His96 of the target sits in a loop between Gly95 and Arg97, offering a ring to pack against and both side-chain and backbone partners for hydrogen bonds. The target is the UPF0235 protein Mthe_1512 from Methanothrix.

Target sequence: MKSLIVNFLSQCCEYAVVKTLDDAIERHPDGVVLHIDVIPGSSELVVPAGFNAWRGSIEVRLTERADKGKANRQLLQEISRAFGLTQGDVEIMSGHRSQRKVVLMRGIDAESVLAALRRSIR

Starting nanobody: EVKLVESGGGLVQPGGSLRLSCAASGSTSIILDMGWYRQTPGKQRDLVADIGRRGITLYGDSVKGRFTISRDNTKNTVYLQMNSLKPEDTAVYYCYGYADDDNDYWGQGTQVTVSS

Folding the sequences together gives this model.
């Protein structure tokens, strides 16, 4: 019983890992990296729209379609506005084609990003 | 316009390893992302791994921890080290590039088969 219970709990914990807001960001020499899931072509522009605890990413709803970089340009504009940055301070670092984006925000610290996310994601 | 040439696919046993490579040529465009998608019959291409010019990576959920993407910007070449391969990894693997012209470019695909 004791040995079986320990093995079972270990197995259950391994499969039940849930992410938090801290997992959506990474420190970077130039600022903070943000992990994002984009929903393009939405009826409503929502930045941030929520948190995906399974993937550890910030959900974003964009109104532009994923077409010739339109959604990517809207994403960068909305992130810069949401964090009080200029558009030149925000850059997609990977995932230009993907719904999943990795975005660098320059000149901002992780504590400021987390605080802003906590205010916007209730 | 970008031309992508893949190599390194093949047949491997479960638990084995393969290394894919893909070289980009013929382009005056800056290639922002390079990476790999895979496709099984009847399904859309799924992200395997993506790497930006500055080395920032993004992995598909089913390959994270097992696959490693890397990039050599001086050779315009991307590599995918695939470890702990499973039968579920059997697919056609496509190299892709996303350039600063906002276009996707695709290789011809290479078959990876994981079977006993």
């Amino acid at each position: 019983m004791k040995s079986l219970i320990v093995n079972f709990l270990s197995q259950c914990c391994e499969y039940a890992v849930v992410k938090t807001l801290d997992d959506a960001i990474e420190r970077h020499p130039d600022g903070v990296v943000l992990h994002i899931d984009v929903i393009p072509g939405s009826s409503e522009l929502v930045v941030p729209a929520g948190f995906n605890a399974w993937r550890g990413s910030i959900e974003v709803r964009l109104t532009e379609r994923a077409d010739k970089g339109k959604a990517n340009r809207q994403l960068l504009q909305e992130i810069s506005r949401a964090f009080g940055l200029t558009q030149g301070d925000v850059e997609i670092m990977s995932g230009h084609r993907s719904q999943r984006k990795v975005v660098l925000m320059r000149g901002i610290d992780a504590e400021s990003v987390l605080a802003a996310l906590r205010r916007s994601i209730r | 316009e970008v031309k992508l040439v893949e190599s390194g696919g093949g047949l491997v046993q479960p638990g084995g390893s393969l290394r894919l490579s893909c070289a980009a040529s013929g382009s005056t465009s800056i290639i922002l992302d390079m990476g790999w998608y895979r496709q099984t019959p009847g399904k859309q291409r799924d992200l395997v791994a993506d790497i930006g010019r500055r080395g920032i990576t993004l992995y598909g959920d089913s390959v994270k921890g097992r696959f490693t993407i890397s990039r050599d910007n001086t050779k315009n070449t991307v590599y995918l080290q695939m470890n702990s391969l499973k039968p579920e990894d059997t697919a056609v693997y496509y190299c892709y590039g996303y350039a600063d012209d906002d276009n996707d470019y695709w290789g011809q695909g290479t078959q990876v088969t994981v079977s006993s």

Structures and outcomes here all come from computation, with nothing measured at the bench.

At the start, binder Asp33 and Asp50 hydrogen-bond to that loop, and binder Ile56 rests on target Met93 and Val102, on neighbouring strands.

## Positions 32, 33, 50 and 52

What happens when both aspartates go, in L32N/D33L/D50T/G52H?

Result: the variant ranks worse than the start. Binder Leu33 touches target Met93 and His96 but cannot make the aspartate's hydrogen bonds, and Asn32 loses the leucine's contact with His96. Binder Thr50 bonds to the backbone of target Met93 instead of Gly95, His52 only grazes the surface, and the nanobody shifts. Losing the polar network is a plausible cause, though the changes cannot be separated here.

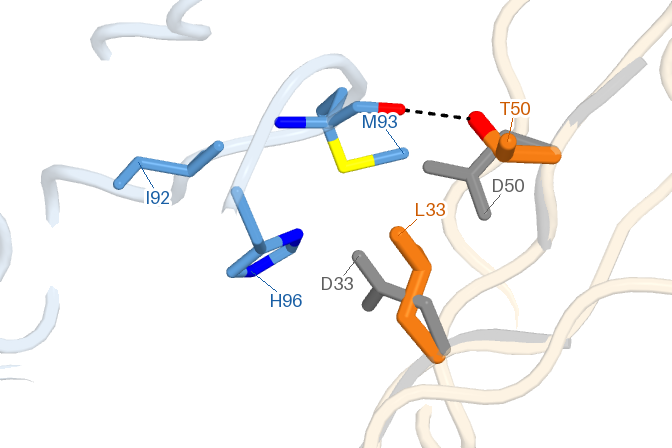
D33L and D50T near target Ile92, Met93 and His96, with the old binder laid onto the new pose; old side chains are gray, new ones orange and target residues blue. Here and below, any dashes link polar atoms that lie close in one sampled model; the text follows the consensus of the predictions, so the two can differ.

## Position 56

Is there room for an aromatic ring in CDR2, with I56Y?

Result: predicted binding is stronger, and the change is kept. Like isoleucine, the tyrosine lies against target Met93 and Val102, but it also reaches Val33 and hydrogen-bonds to His28. A ring with a hydroxyl tip seems to suit this hydrophobic patch with a polar rim.

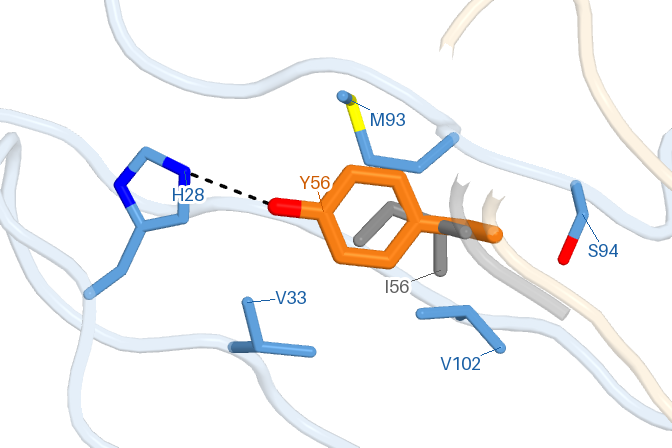
I56Y among target His28, Val33, Met93, Ser94 and Val102.

## Positions 54 and 58

How does R54E/L58I, a charge reversal paired with a change of branching, fare?

Result: it scores above the best design so far, and both changes carry forward. Binder Glu54 still touches target Met93, giving up a salt bridge with Glu91 but removing a positive charge from beside Arg106. Binder Ile58 retains the leucine's contacts with target Ser94, Arg100 and Val102 and adds Lys101. Less repulsion, better packing or both may be responsible.

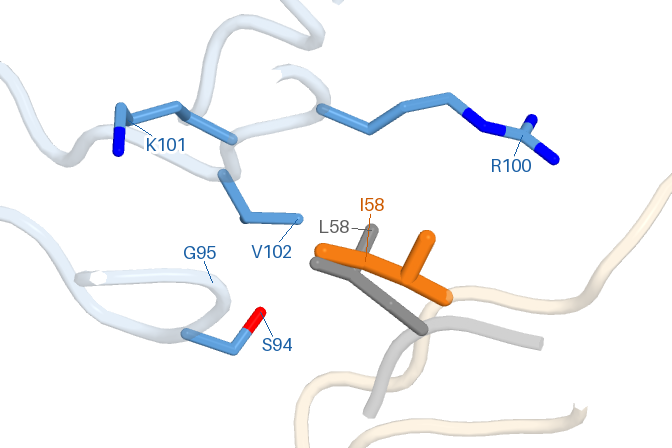
L58I beside target Ser94, Gly95, Arg100, Lys101 and Val102.

## Position 28

Does removing a methyl group from CDR1, with T28S, matter?

Result: the ranking is about the same, so Thr28 stays. Neither side chain makes lasting contact with the target.

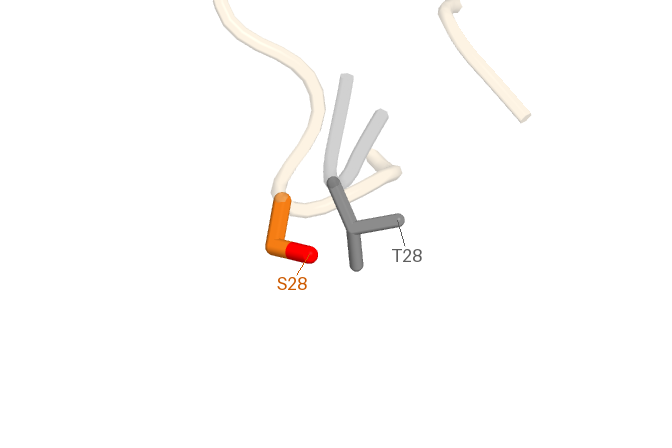
T28S, with no target residue near enough to draw.

## Positions 52, 96, 98 and 102

What follows from altering CDR2 and CDR3 together in G52V/Y96D/Y98V/D102P?

Result: the variant scores far below the best design so far. Beforehand, binder Tyr96 and Tyr98 lean on target Arg97, Tyr98 also meets His96, and binder Asp102 forms a salt bridge with Arg97. Afterwards the nanobody cannot be placed reliably, so there are no new contacts to interpret.

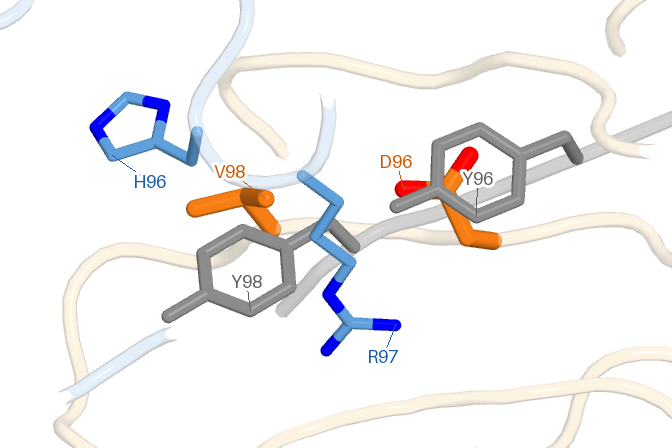
Y98V and Y96D by target His96 and Arg97.

## Valine at 52

What does G52V do alone?

Result: predicted affinity is far lower, again without a dependable binding mode. This change is therefore enough for a loss like the previous one, though that does not clear its companions. Binder Gly52 just brushes target Met93 and Ser94, and probably allows a close approach that a side chain would obstruct.

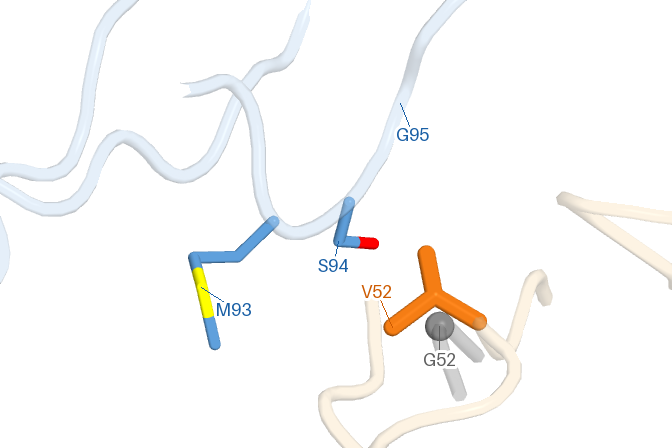
G52V next to target Met93, Ser94 and Gly95.

## Position 56 again

With Glu54 and Ile58 now in the binder, how does the reversal Y56I compare?

Result: it underperforms in silico, and Tyr56 stays. Isoleucine holds on to target Met93 and Val102 but loses His28, Val33 and a backbone hydrogen bond to Ser94, which suggests that the tyrosine's reach matters.

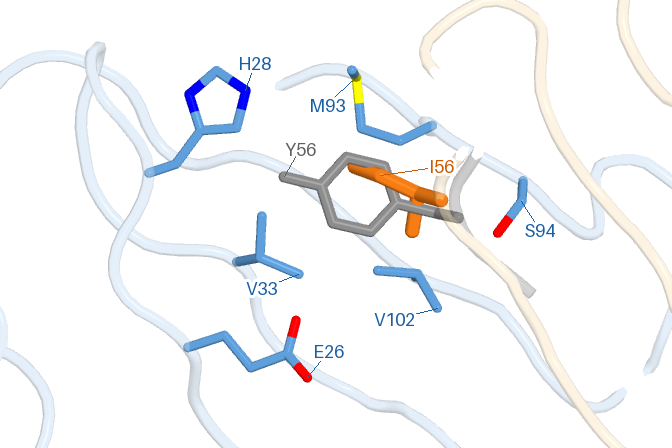
Y56I with target Glu26, His28, Val33, Met93, Ser94 and Val102.

## Positions 53 and 99

Do two conservative changes, R53K/A99S, move the prediction?

Result: predicted binding is essentially unchanged, and the pair is set aside. Either basic residue at binder position 53 only skims target Met93, and position 99 has no stable partner.

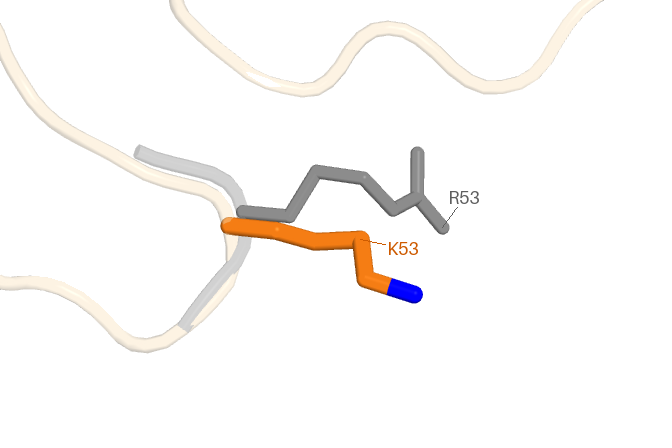
R53K, with no target residue within drawing distance.

## Positions 33, 50, 56 and 98

What if two acids lengthen and two tyrosines are replaced, in D33E/D50E/Y56Q/Y98F?

Result: this ranks far worse. The glutamates still hydrogen-bond to the target loop, but binder Gln56 misses target His28 and Val33. Binder Phe98 and Asp102 lose target Arg97, and binder Leu32 loses His96. The longer acids may disturb the fit around the loop, but no single change can be blamed.

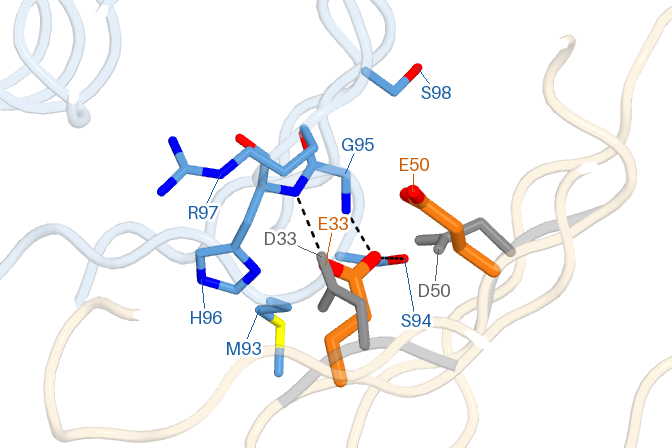
D33E and D50E along the target stretch from Met93 to Ser98.

## Position 103

What does an extra negative charge in CDR3, from N103D, bring?

Result: the variant scores about level and is not adopted. Neither residue engages the target steadily in this setting, so the charge apparently finds no partner.

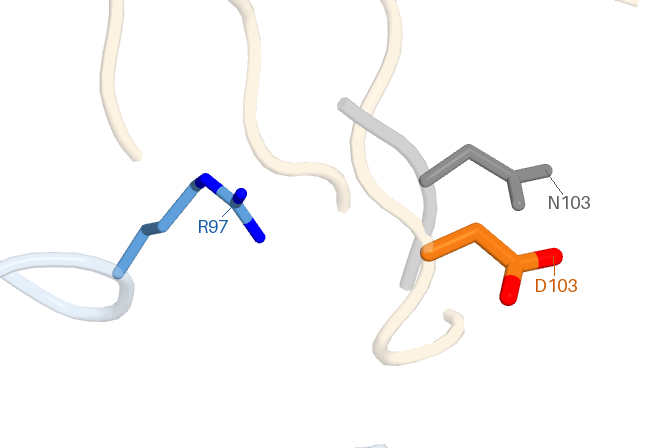
N103D and target Arg97.

## Positions 54, 101, 102 and 104

How about trading three acids for glycine and lengthening a fourth, in E54G/D101G/D102G/D104E?

Result: predicted affinity hardly moves, and the best design so far stands. Binder position 54 loses target Met93 and position 102 loses Arg97, while position 101 has no steady contact either way. Binder Glu104 preserves a salt bridge with Arg97, and Trp106 now lies against that arginine. The lost contacts seem dispensable or compensated.

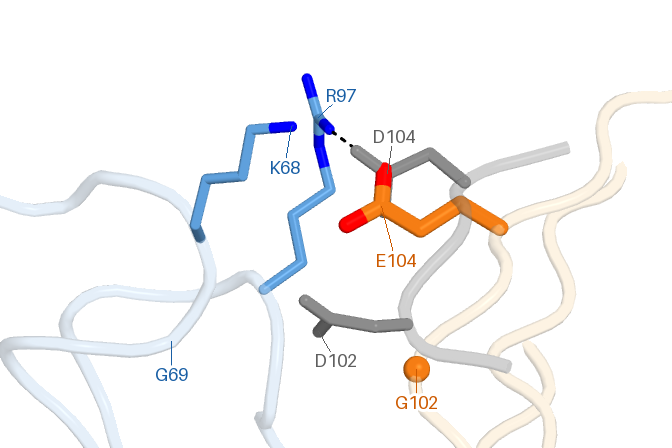
D104E and D102G near target Lys68, Gly69 and Arg97.

## Positions 59 and 102

What do two glutamates, Y59E/D102E, do?

Result: the ranking stays roughly even, and neither is kept. Binder residue 59 bonds to target Arg100 through its backbone, which glutamate can do too. Binder Glu102 likewise retains a backbone bond to target Arg97, though the salt bridge goes.

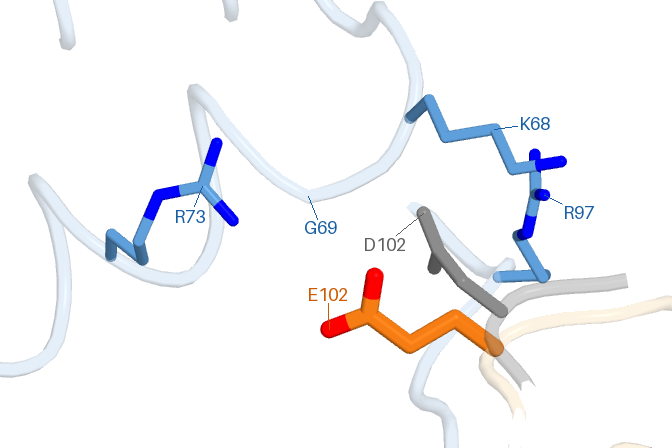
D102E with target Lys68, Gly69, Arg73 and Arg97.

## Positions 32, 56, 96 and 103

Where does L32I/Y56R/Y96D/N103I land, with charges replacing two rings?

Result: predicted binding is much weaker. Binder Arg56 gains a salt bridge with target Glu26 but gives up His28, Val33 and the bond to Ser94. Binder Asp96 scarcely reaches target Arg97, while the two isoleucines leave their positions' contacts as they were. Lost aromatic packing is a likely, though unisolated, cause.

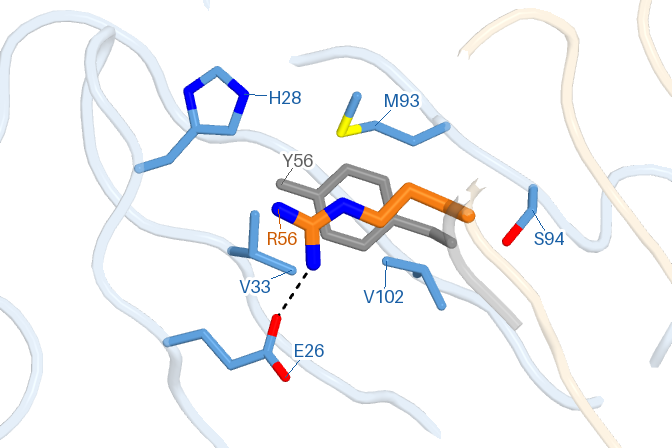
Y56R amid target Glu26, His28, Val33, Met93, Ser94 and Val102.

## Positions 53, 99, 100 and 104

What happens when three familiar changes join a new one, in R53K/A99S/D100S/D104E?

Result: the variant outperforms the best design so far in silico, and all four changes are kept. Their own contacts do not explain it: binder Lys53 remains marginal, the serines have no steady partner, and Glu104 holds target Arg97 as aspartate did. Elsewhere, binder Asp102 moves its salt bridge from target Arg97 to Arg73, and binder Asn103 bonds to target Lys68. Binder Tyr37 gains contact with Arg97 as Tyr98 loses it. CDR3 may be settling into a better arrangement.

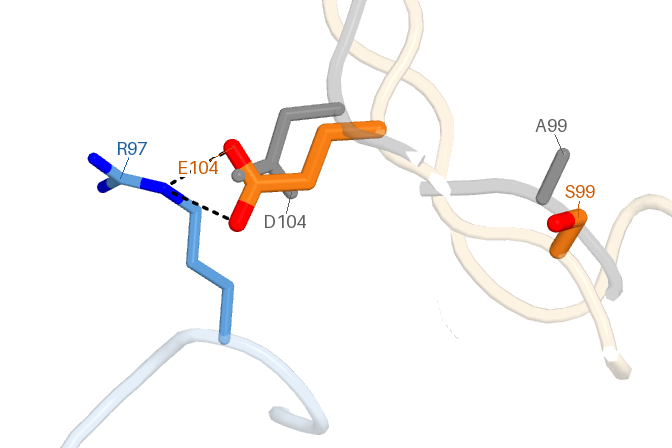
D104E and A99S with target Arg97.

## Glutamate at 52

How is a flexible, charged side chain received, in G52E?

Result: it scores far below the glycine design. The light touch on target Met93 and Ser94 gives way to a complex too uncertain to read.

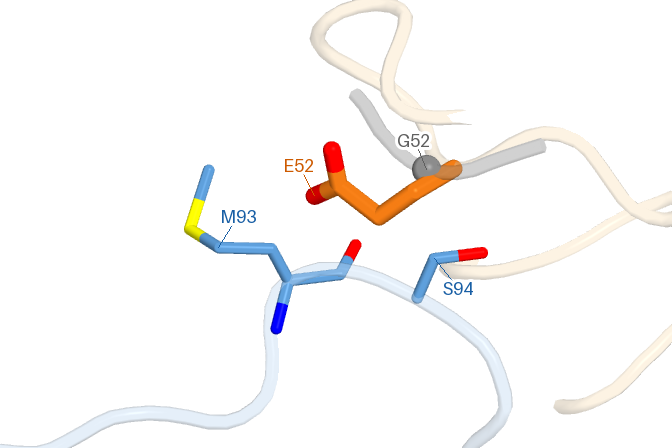
G52E beside target Met93 and Ser94.

## Threonine at 52

And a smaller polar residue, with G52T?

Result: predicted affinity is much lower, with no trustworthy placement against target Met93 and Ser94. Hydrophobic, charged and polar replacements all fare badly, as does the combination containing histidine. That points to a lack of space, or to a backbone shape that needs glycine.

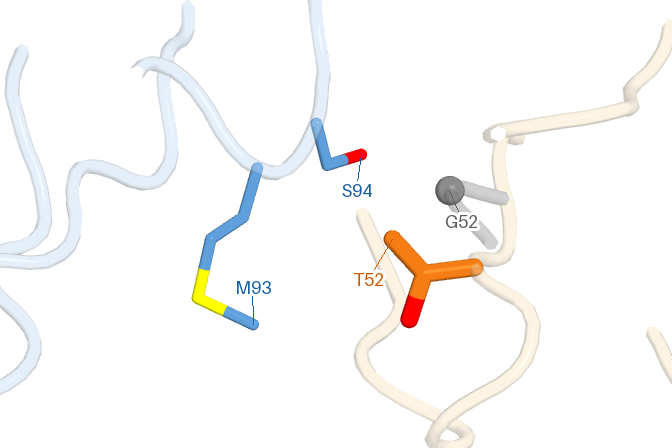
G52T beside target Met93 and Ser94.

## What the target wants

The best design overall carries R53K/R54E/I56Y/L58I/A99S/D100S/D104E. It ranks far better than the start, and its interface is modelled with confidence.

Final sequence: EVKLVESGGGLVQPGGSLRLSCAASGSTSIILDMGWYRQTPGKQRDLVADIGKEGYTIYGDSVKGRFTISRDNTKNTVYLQMNSLKPEDTAVYYCYGYSSDDNEYWGQGTQVTVSS

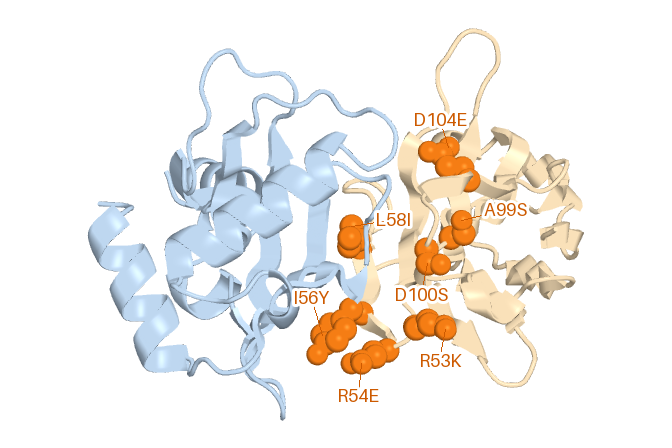
The whole final complex, with the target pale blue, the binder pale orange and side chains that differ from the start as orange spheres.

Along the target's strands, the predictions most clearly favor glycine at binder position 52 and tyrosine at 56, where the ring spans target His28, Val33, Met93 and Val102. Binder Glu54 and Ile58 are favored as a pair.

Around the target's loop, the evidence comes from combined changes. It favors short acids at binder positions 33 and 50 for hydrogen bonds to target Gly95 and His96, with binder Leu32 and Tyr98 against the histidine. Target Arg97 is met by an acid at binder position 104 and the rings of Tyr37, Tyr96 and Trp106. Binder Asp61, never varied, pairs with target Arg55 and Arg100.

The predictions argue against adding a side chain at binder position 52, giving up the ring at 56, or replacing the loop-facing aspartates and tyrosines wholesale. An added charge alone, without a steady partner, brings no predicted gain.